Biochemist: The target is osmotically-inducible lipoprotein E from Enterobacterales: MRYTPFIIVPLLSACSFSFMKFDNDPLVQATYATNATKSSVIAAGGKPDSEMNVPEINGTCINYTLKKDAETMPFYVAFDENGNRKHYGYISCQQARAKGVFSQ

The starting binder is: DELERQVRRYIDLLKEAARKGKSKAEEERIVEIVAEDLPSKARSERGKKVIREALKDPELPPKYKAFLTYLLAQ

This is the structural model for those sequences.
Amino acid sequence: MRYTPFIIVPLLSACSFSFMKFDNDPLVQATYATNATKSSVIAAGGKPDSEMNVPEINGTCINYTLKKDAETMPFYVAFDENGNRKHYGYISCQQARAKGVFSQ
Amino acid sequence: DELERQVRRYIDLLKEAARKGKSKAEEERIVEIVAEDLPSKARSERGKKVIREALKDPELPPKYKAFLTYLLAQ
Repeated sequence: MRYTPFIIVPLLSACSFSFMKFDNDPLVQATYATNATKSSVIAAGGKPDSEMNVPEINGTCINYTLKKDAETMPFYVAFDENGNRKHYGYISCQQARAKGVFSQ
Repeated sequence: DELERQVRRYIDLLKEAARKGKSKAEEERIVEIVAEDLPSKARSERGKKVIREALKDPELPPKYKAFLTYLLAQ
């Protein structure tokens, strides 16, 4: 009997993408600050790739593409009507909406 | 519901990893344990349900919210 070897995709990539590789990016660090605002995040990250309205929080969501070494990673930040940071993560604004992030 | 309990346990470990008093090495060991298994369980809709609940938790550190949001999209 012949077995095809099972190739296990190492999950260290998730740690590398989420915590280790991009965690010290200035945009990501500005987003994590306790009193992060739209102004302070944009000051750290520069012009967003795009922006969309988020009616669920009476606010907005901005998209970035993080780059490090030859890799890219989406990163979104969402703000309420006062510009206070509410949501963020390593996905796009559109993915966050589709996955129900803003309806919570 | 066993998968949901496992996912919830991993999220609790992430909260514990971020508690004051833990060394960087202790935090990294916990994160390595979680990162080895949680992604596969988070691909299911039941696992994603638990993740969405955890994203509402103010005690979850920002860097782990960012990680969980990434897993939610997988």

Structural biologist: All structures and changes in binding here are computed predictions, not measurements.

Biochemist: In the first round, does Pro62Ala/Ala73Asn in the binder favour binding or disfavour it?

Structural biologist: Disfavours it, by prediction. Both positions lie in binder helix 4, where Pro62 rests against target Tyr32 and Tyr88, and Ala73 against target Ile91. The variant cannot be placed reliably, so either substitution could be responsible. The starting design remains our template, the best so far.

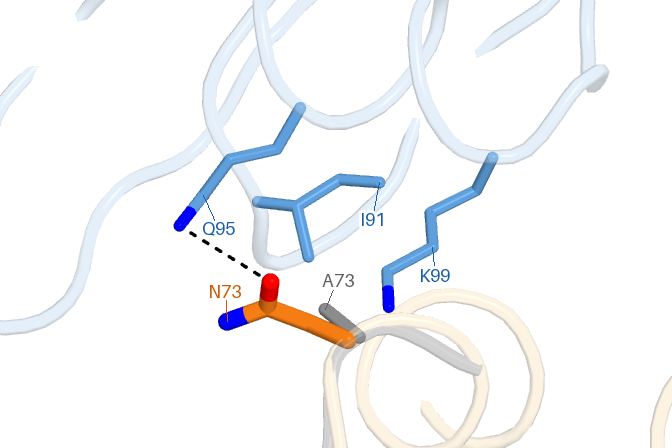
Ala73Asn near target Ile91, Gln95 and Lys99, with the old side chain gray, the new one orange and target residues blue. Here and below, any dashes link polar atoms that lie close in one sampled model; some don't hold up in repeat predictions, and the text doesn't count them.

Biochemist: Should I expect Leu55Asp/Phe67Leu to leave binding intact, or change it?

Structural biologist: Leave it intact, the predictions suggest. Asp55, in helix 3, adds a hydrogen bond to target His87. Leu67 keeps phenylalanine's contact with target Phe19, so an aliphatic side chain may serve there. Elsewhere, binder Glu28 and Tyr70 gain contacts while Thr69 loses target Gly89. The template stays.

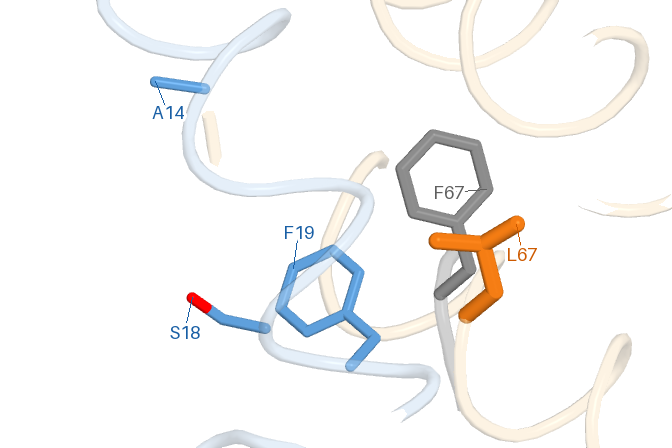
Phe67Leu beside target Ala14, Ser18 and Phe19.

Biochemist: What does Pro62Val/Phe67Lys do to the strength of the complex?

Structural biologist: Weakens it, as modelled, and no dependable pose emerges. Lysine brings a charge where Phe67 met target Phe19, and valine replaces the proline ring against target Tyr32 and Tyr88. Either could spoil a hydrophobic fit.

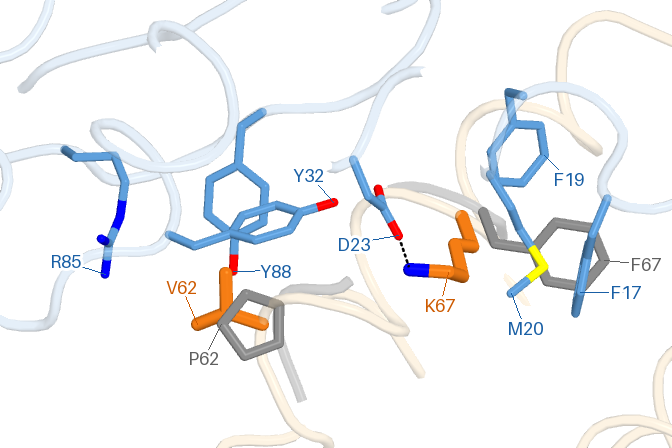
Pro62Val/Phe67Lys with target residues including Phe19, Tyr32 and Tyr88.

Biochemist: Does Glu28Pro/Lys65His favour binding or disfavour it?

Structural biologist: Neither, the predictions say. Glu28, in helix 2, only grazed target Met20, so proline has little contact to lose. His65 keeps lysine's contact with target Tyr88 and adds His87, while binder Arg52 gains a hydrogen bond to the backbone of target Lys99. The template is unchanged.

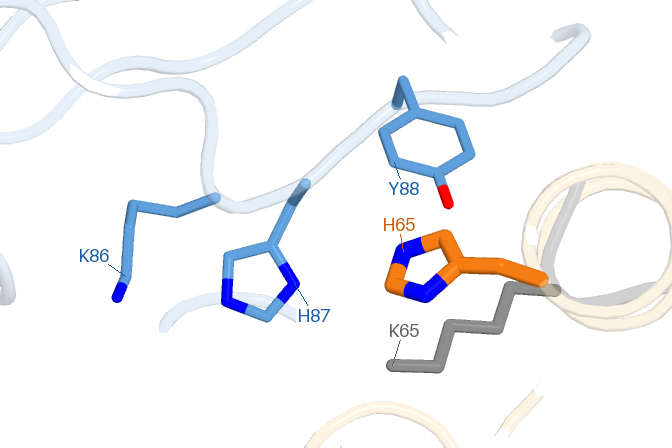
Lys65His beside target Lys86, His87 and Tyr88.

Biochemist: Should I expect Pro62Gln/Ala66Tyr to change binding?

Structural biologist: Expect a change for the worse. Binder Ala66 nestles among target Tyr32, Tyr88 and Tyr90, where another large ring may not fit. But Pro62 is replaced too, and without a trustworthy pose, crowding is only a guess.

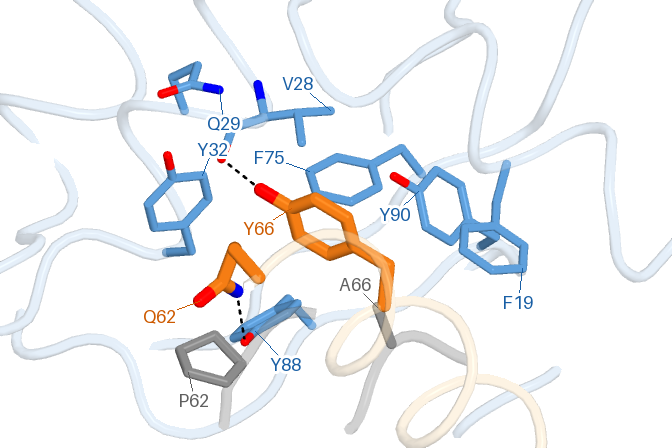
Pro62Gln/Ala66Tyr with target residues including Tyr32, Tyr88 and Tyr90.

Biochemist: What does Lys22Leu/Ala66Ser do to the strength of the complex?

Structural biologist: Strengthens it greatly, by prediction, and this becomes the template. Ser66 gives up alanine's contact with target Tyr88, but stays against Tyr90 and hydrogen-bonds to Tyr32. A small hydroxyl-bearing side chain plausibly suits a tight space lined with tyrosines. Binder position 22, in a loop, has no consistent target contact either way, though an indirect contribution remains possible.

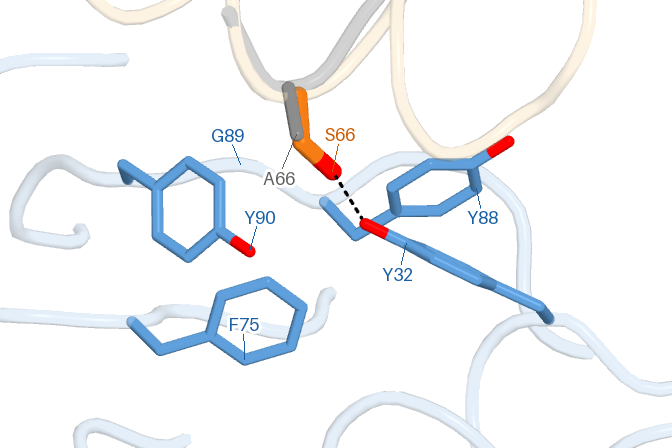
Ala66Ser among target Tyr32, Phe75, Tyr88, Gly89 and Tyr90.

Biochemist: On that template, does Phe67Tyr/Ala73Glu favour binding or disfavour it?

Structural biologist: Strongly disfavours it, as computed. Tyr67 still meets target Phe19. Ala73 lightly brushed target Ile91, Gln95 and Lys99, whereas glutamate lies against Gln95 and hydrogen-bonds to it. Those contacts don't explain the loss, although stripping water from a carboxylate near Ile91 could be costly.

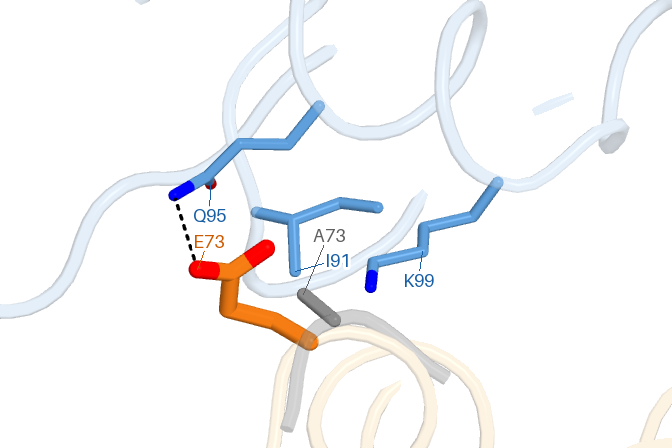
Ala73Glu near target Ile91, Gln95 and Lys99.

Biochemist: Should I expect Ala35Lys/Tyr70Phe to leave binding intact?

Structural biologist: No, predicted binding is much worse. Position 35, in helix 2, touches target Ser16 either way. Tyr70 lay against target Cys15 and Tyr90, but phenylalanine meets Phe19 instead. Binder Val31 also loses target Phe19, and binder Lys63 loses target Asp23. The hydroxyl may help position the ring, though the bulkier Lys35 could equally be at fault.

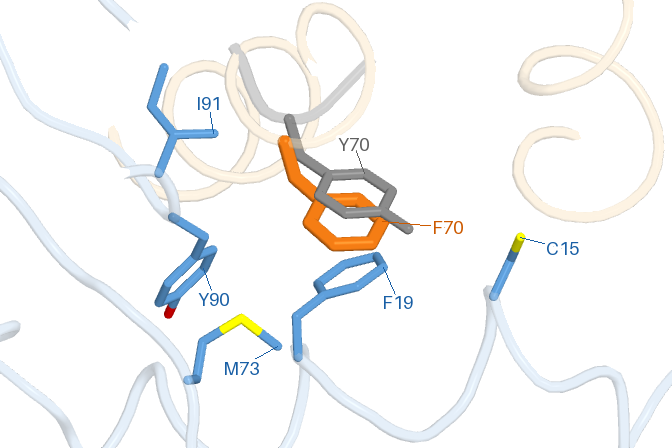
Tyr70Phe with target residues including Cys15, Phe19 and Tyr90.

Biochemist: What does Glu32Tyr/Lys63His do to the complex?

Structural biologist: Weakens it considerably in the prediction. Binder Glu32, in helix 2, had no regular partner, and its replacement reaches target Val9 and Phe17. However, Lys63 spanned target Phe19, Asp23 and Tyr32, and histidine keeps only the tyrosine. Lysine's length and positive charge probably suit that patch of rings beside an acid, though the substitutions aren't separated.

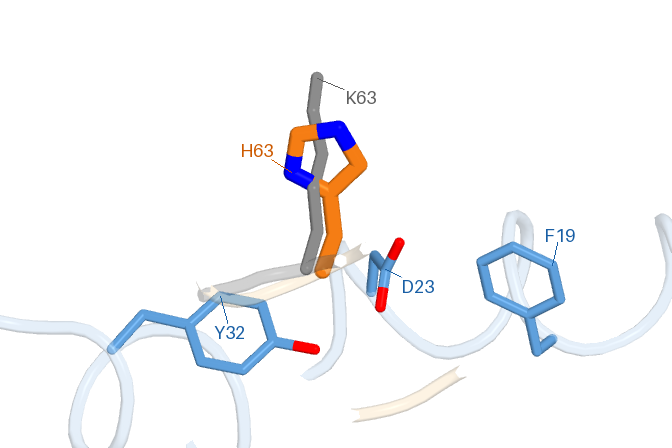
Lys63His beside target Phe19, Asp23 and Tyr32.

Biochemist: Does Glu32Gln/Arg52Glu favour binding or disfavour it?

Structural biologist: Disfavours it, according to the predictions. Binder Gln32 picks up target Phe17. In helix 3, Arg52 donated a hydrogen bond to the backbone of target Lys99, while glutamate merely skims target Gln104. A carboxylate cannot donate that bond, which may account for the decline.

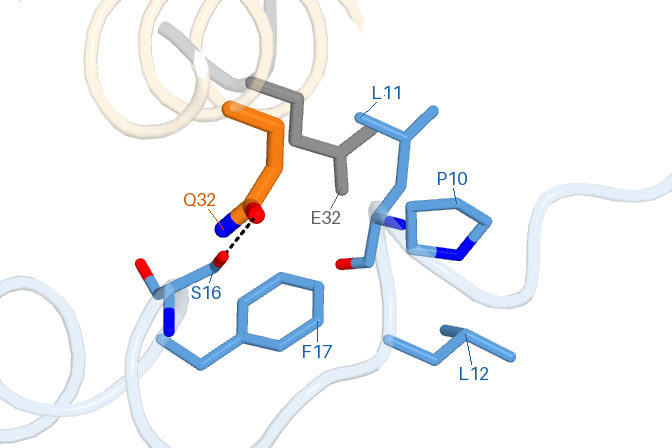
Glu32Gln near target residues including Leu12, Ser16 and Phe17.

Biochemist: Should I expect Glu36Phe/Pro62Thr to change binding?

Structural biologist: Yes, a large change for the worse is predicted, with no reliable placement. Glu36, in helix 2, was only just in reach of target Leu12 and Ser13, while Pro62 sat against target Tyr32 and Tyr88. Polar, branched threonine may fit those rings poorly, but the phenylalanine isn't cleared.

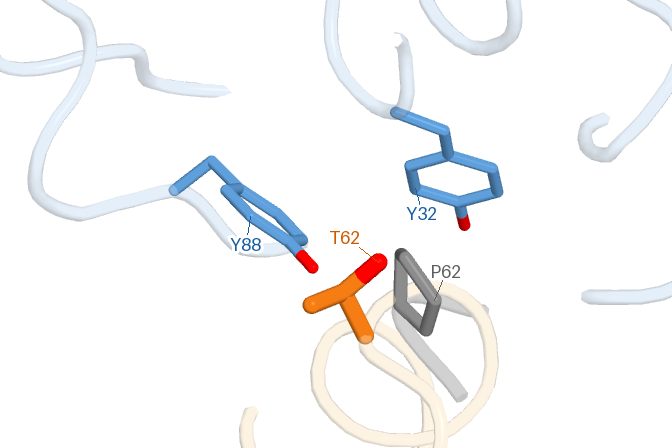
Pro62Thr beside target Tyr32 and Tyr88.

Biochemist: What does Glu28Val/Arg52Glu do to the strength of the complex?

Structural biologist: Weakens it sharply, as modelled. Val28 turns a glancing touch on target Met20 into hydrophobic contact with Phe17 and Met20, and binder Lys24 reaches Met20 too. Yet Glu52 again forfeits the bond to the backbone of target Lys99. Its presence in both losing pairs casts suspicion on that charge reversal.

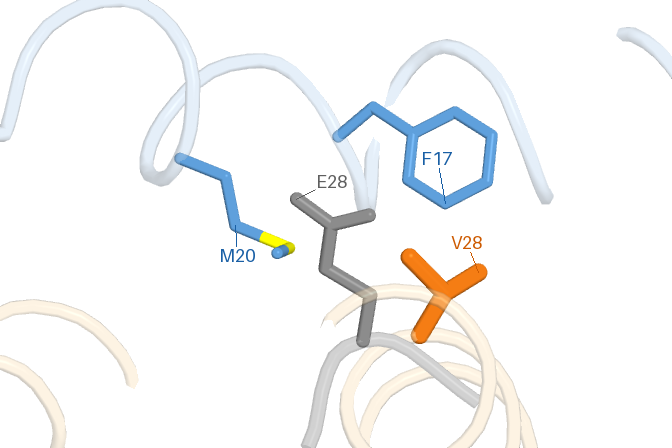
Glu28Val beside target Phe17 and Met20.

Biochemist: Does Lys56Arg/Leu72Pro favour binding or disfavour it?

Structural biologist: Disfavours it heavily, by prediction. In helix 3, Lys56 grazed target Gln104, while arginine hydrogen-bonds to the backbone of target Val101 and Ser103. Pro72 loses leucine's light contact with target Lys99 and Val101. The binder shifts, gaining some contacts but parting its Lys63 from target Asp23. Proline lacks the amide hydrogen a helix needs, so it may distort helix 4.

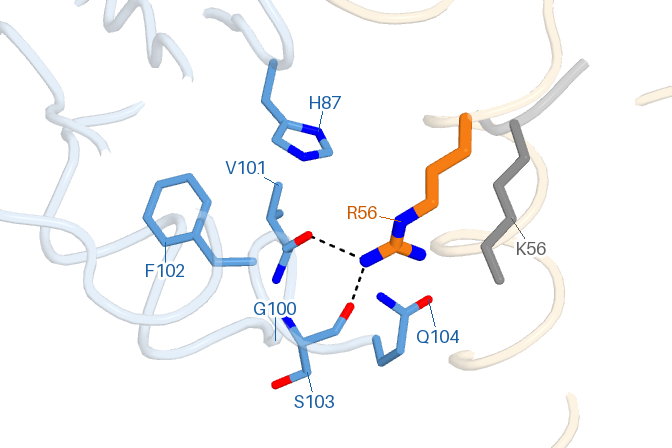
Lys56Arg with target residues including Val101, Ser103 and Gln104.

Biochemist: Should I expect Phe67Tyr/Leu72Tyr to leave binding intact, or change it?

Structural biologist: Change it, much for the better in the prediction, and this becomes the template. Tyr67 retains target Phe19. Where Leu72 hardly reached the target, tyrosine lies along Lys99 and hydrogen-bonds to Gln104, which binder Arg52 now touches too. A long ring with a polar tip seems well suited there. Phe67Tyr also appeared in the losing pair with Ala73Glu, so Tyr72 is the likelier source of the gain, and Glu73 of that loss.

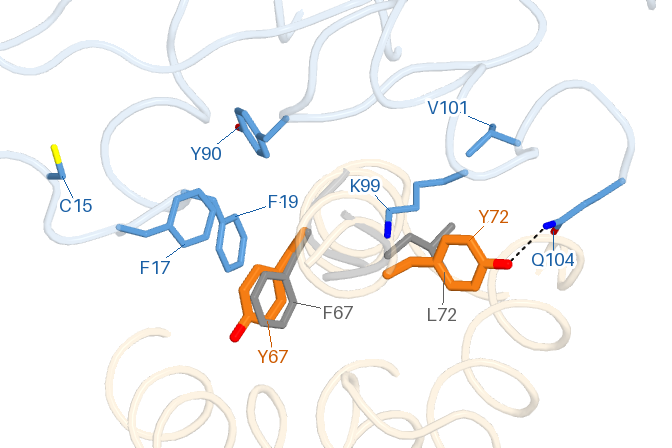
Phe67Tyr/Leu72Tyr with target residues including Phe19, Lys99 and Gln104.

Biochemist: What does Tyr64Trp/Ala73Arg do to that complex?

Structural biologist: Weakens it severely, as computed, leaving the pose uncertain. Binder Tyr64 rested against target Phe19, and Ala73 against target Ile91. Both replacements are larger and could crowd the interface. Asparagine, glutamate and arginine at 73 all accompany losses, hinting that it should stay small and nonpolar.

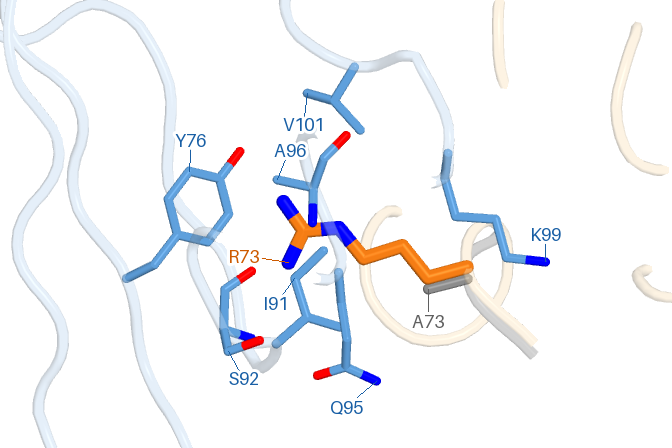
Ala73Arg, laid onto the template's pose, near target residues including Ile91, Gln95 and Lys99.

Biochemist: Does Lys24Arg/Pro62Ala favour binding or disfavour it?

Structural biologist: Neither, it seems from the predictions, so the template stands. Ala62 keeps target Tyr32 and Tyr88, so proline is not essential here. In helix 2, Lys24 only brushed target Met20, whereas arginine lies against it, bonds to its backbone and forms a salt bridge with target Asp23. Perhaps offsetting that, binder Glu27 comes close to the like-charged Asp23, and binder Lys63, Lys65 and Tyr72 lose interactions with target Asp23, Tyr88 and Gln104, respectively.

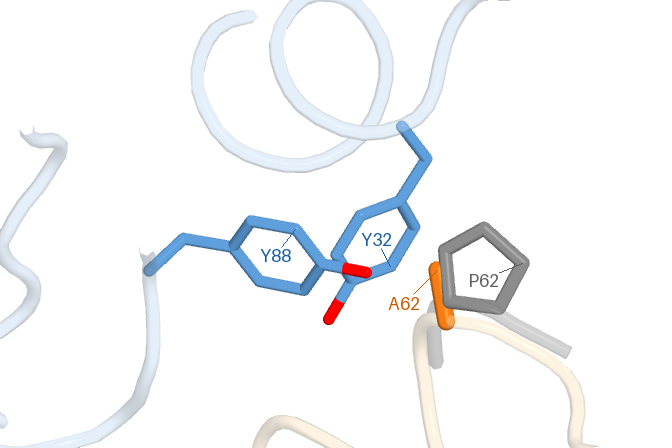
Pro62Ala beside target Tyr32 and Tyr88.

Biochemist: Which design is best overall?

Structural biologist: The one carrying Lys22Leu/Ala66Ser/Phe67Tyr/Leu72Tyr, with a confidently modelled interface and far better predicted binding than the start: DELERQVRRYIDLLKEAARKGLSKAEEERIVEIVAEDLPSKARSERGKKVIREALKDPELPPKYKSYLTYLYAQ

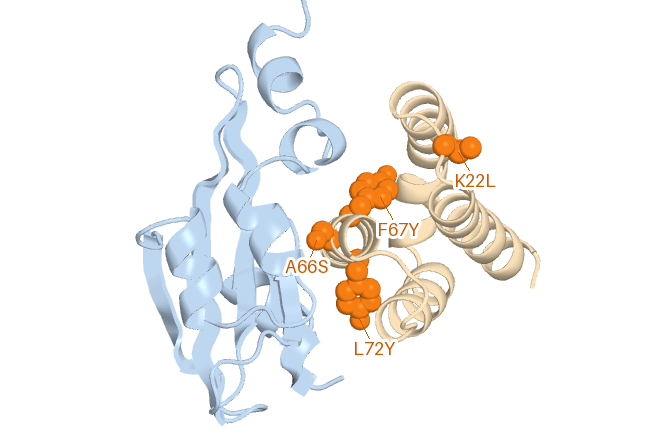
The final complex, with the target pale blue, the binder pale orange and side chains that differ from the start as orange spheres.

Biochemist: So what does this target want from a binder?

Structural biologist: The predictions favour an interface carried by helix 4, though the paired substitutions make individual preferences inferences. Against the target's Tyr32, Tyr88 and Tyr90, they favour compact residues: proline or alanine at 62, and serine at 66, which bonds to Tyr32 and, backbone to backbone, to Tyr90. Target Phe19 takes hydrophobic side chains, supplied by binder Val31, Tyr64 and Tyr67.

Lysine at 63 suits target Asp23 and Tyr32, and lysine or histidine at 65 suits target Tyr88. Binder Thr69 and a small Ala73 cover target Ile91, while binder Tyr70 meets target Tyr90. Toward target Lys99 and Gln104, the predictions favour tyrosine at 72 and arginine at 52.

They argue against bulk at 62 or 66, lysine at 67, larger polar residues at 73, proline at 72 and glutamate at 52. Extra contacts from helix 2 toward target Phe17 and Met20 bring no predicted gain in these pairs, so preserving the fit of helix 4 comes first.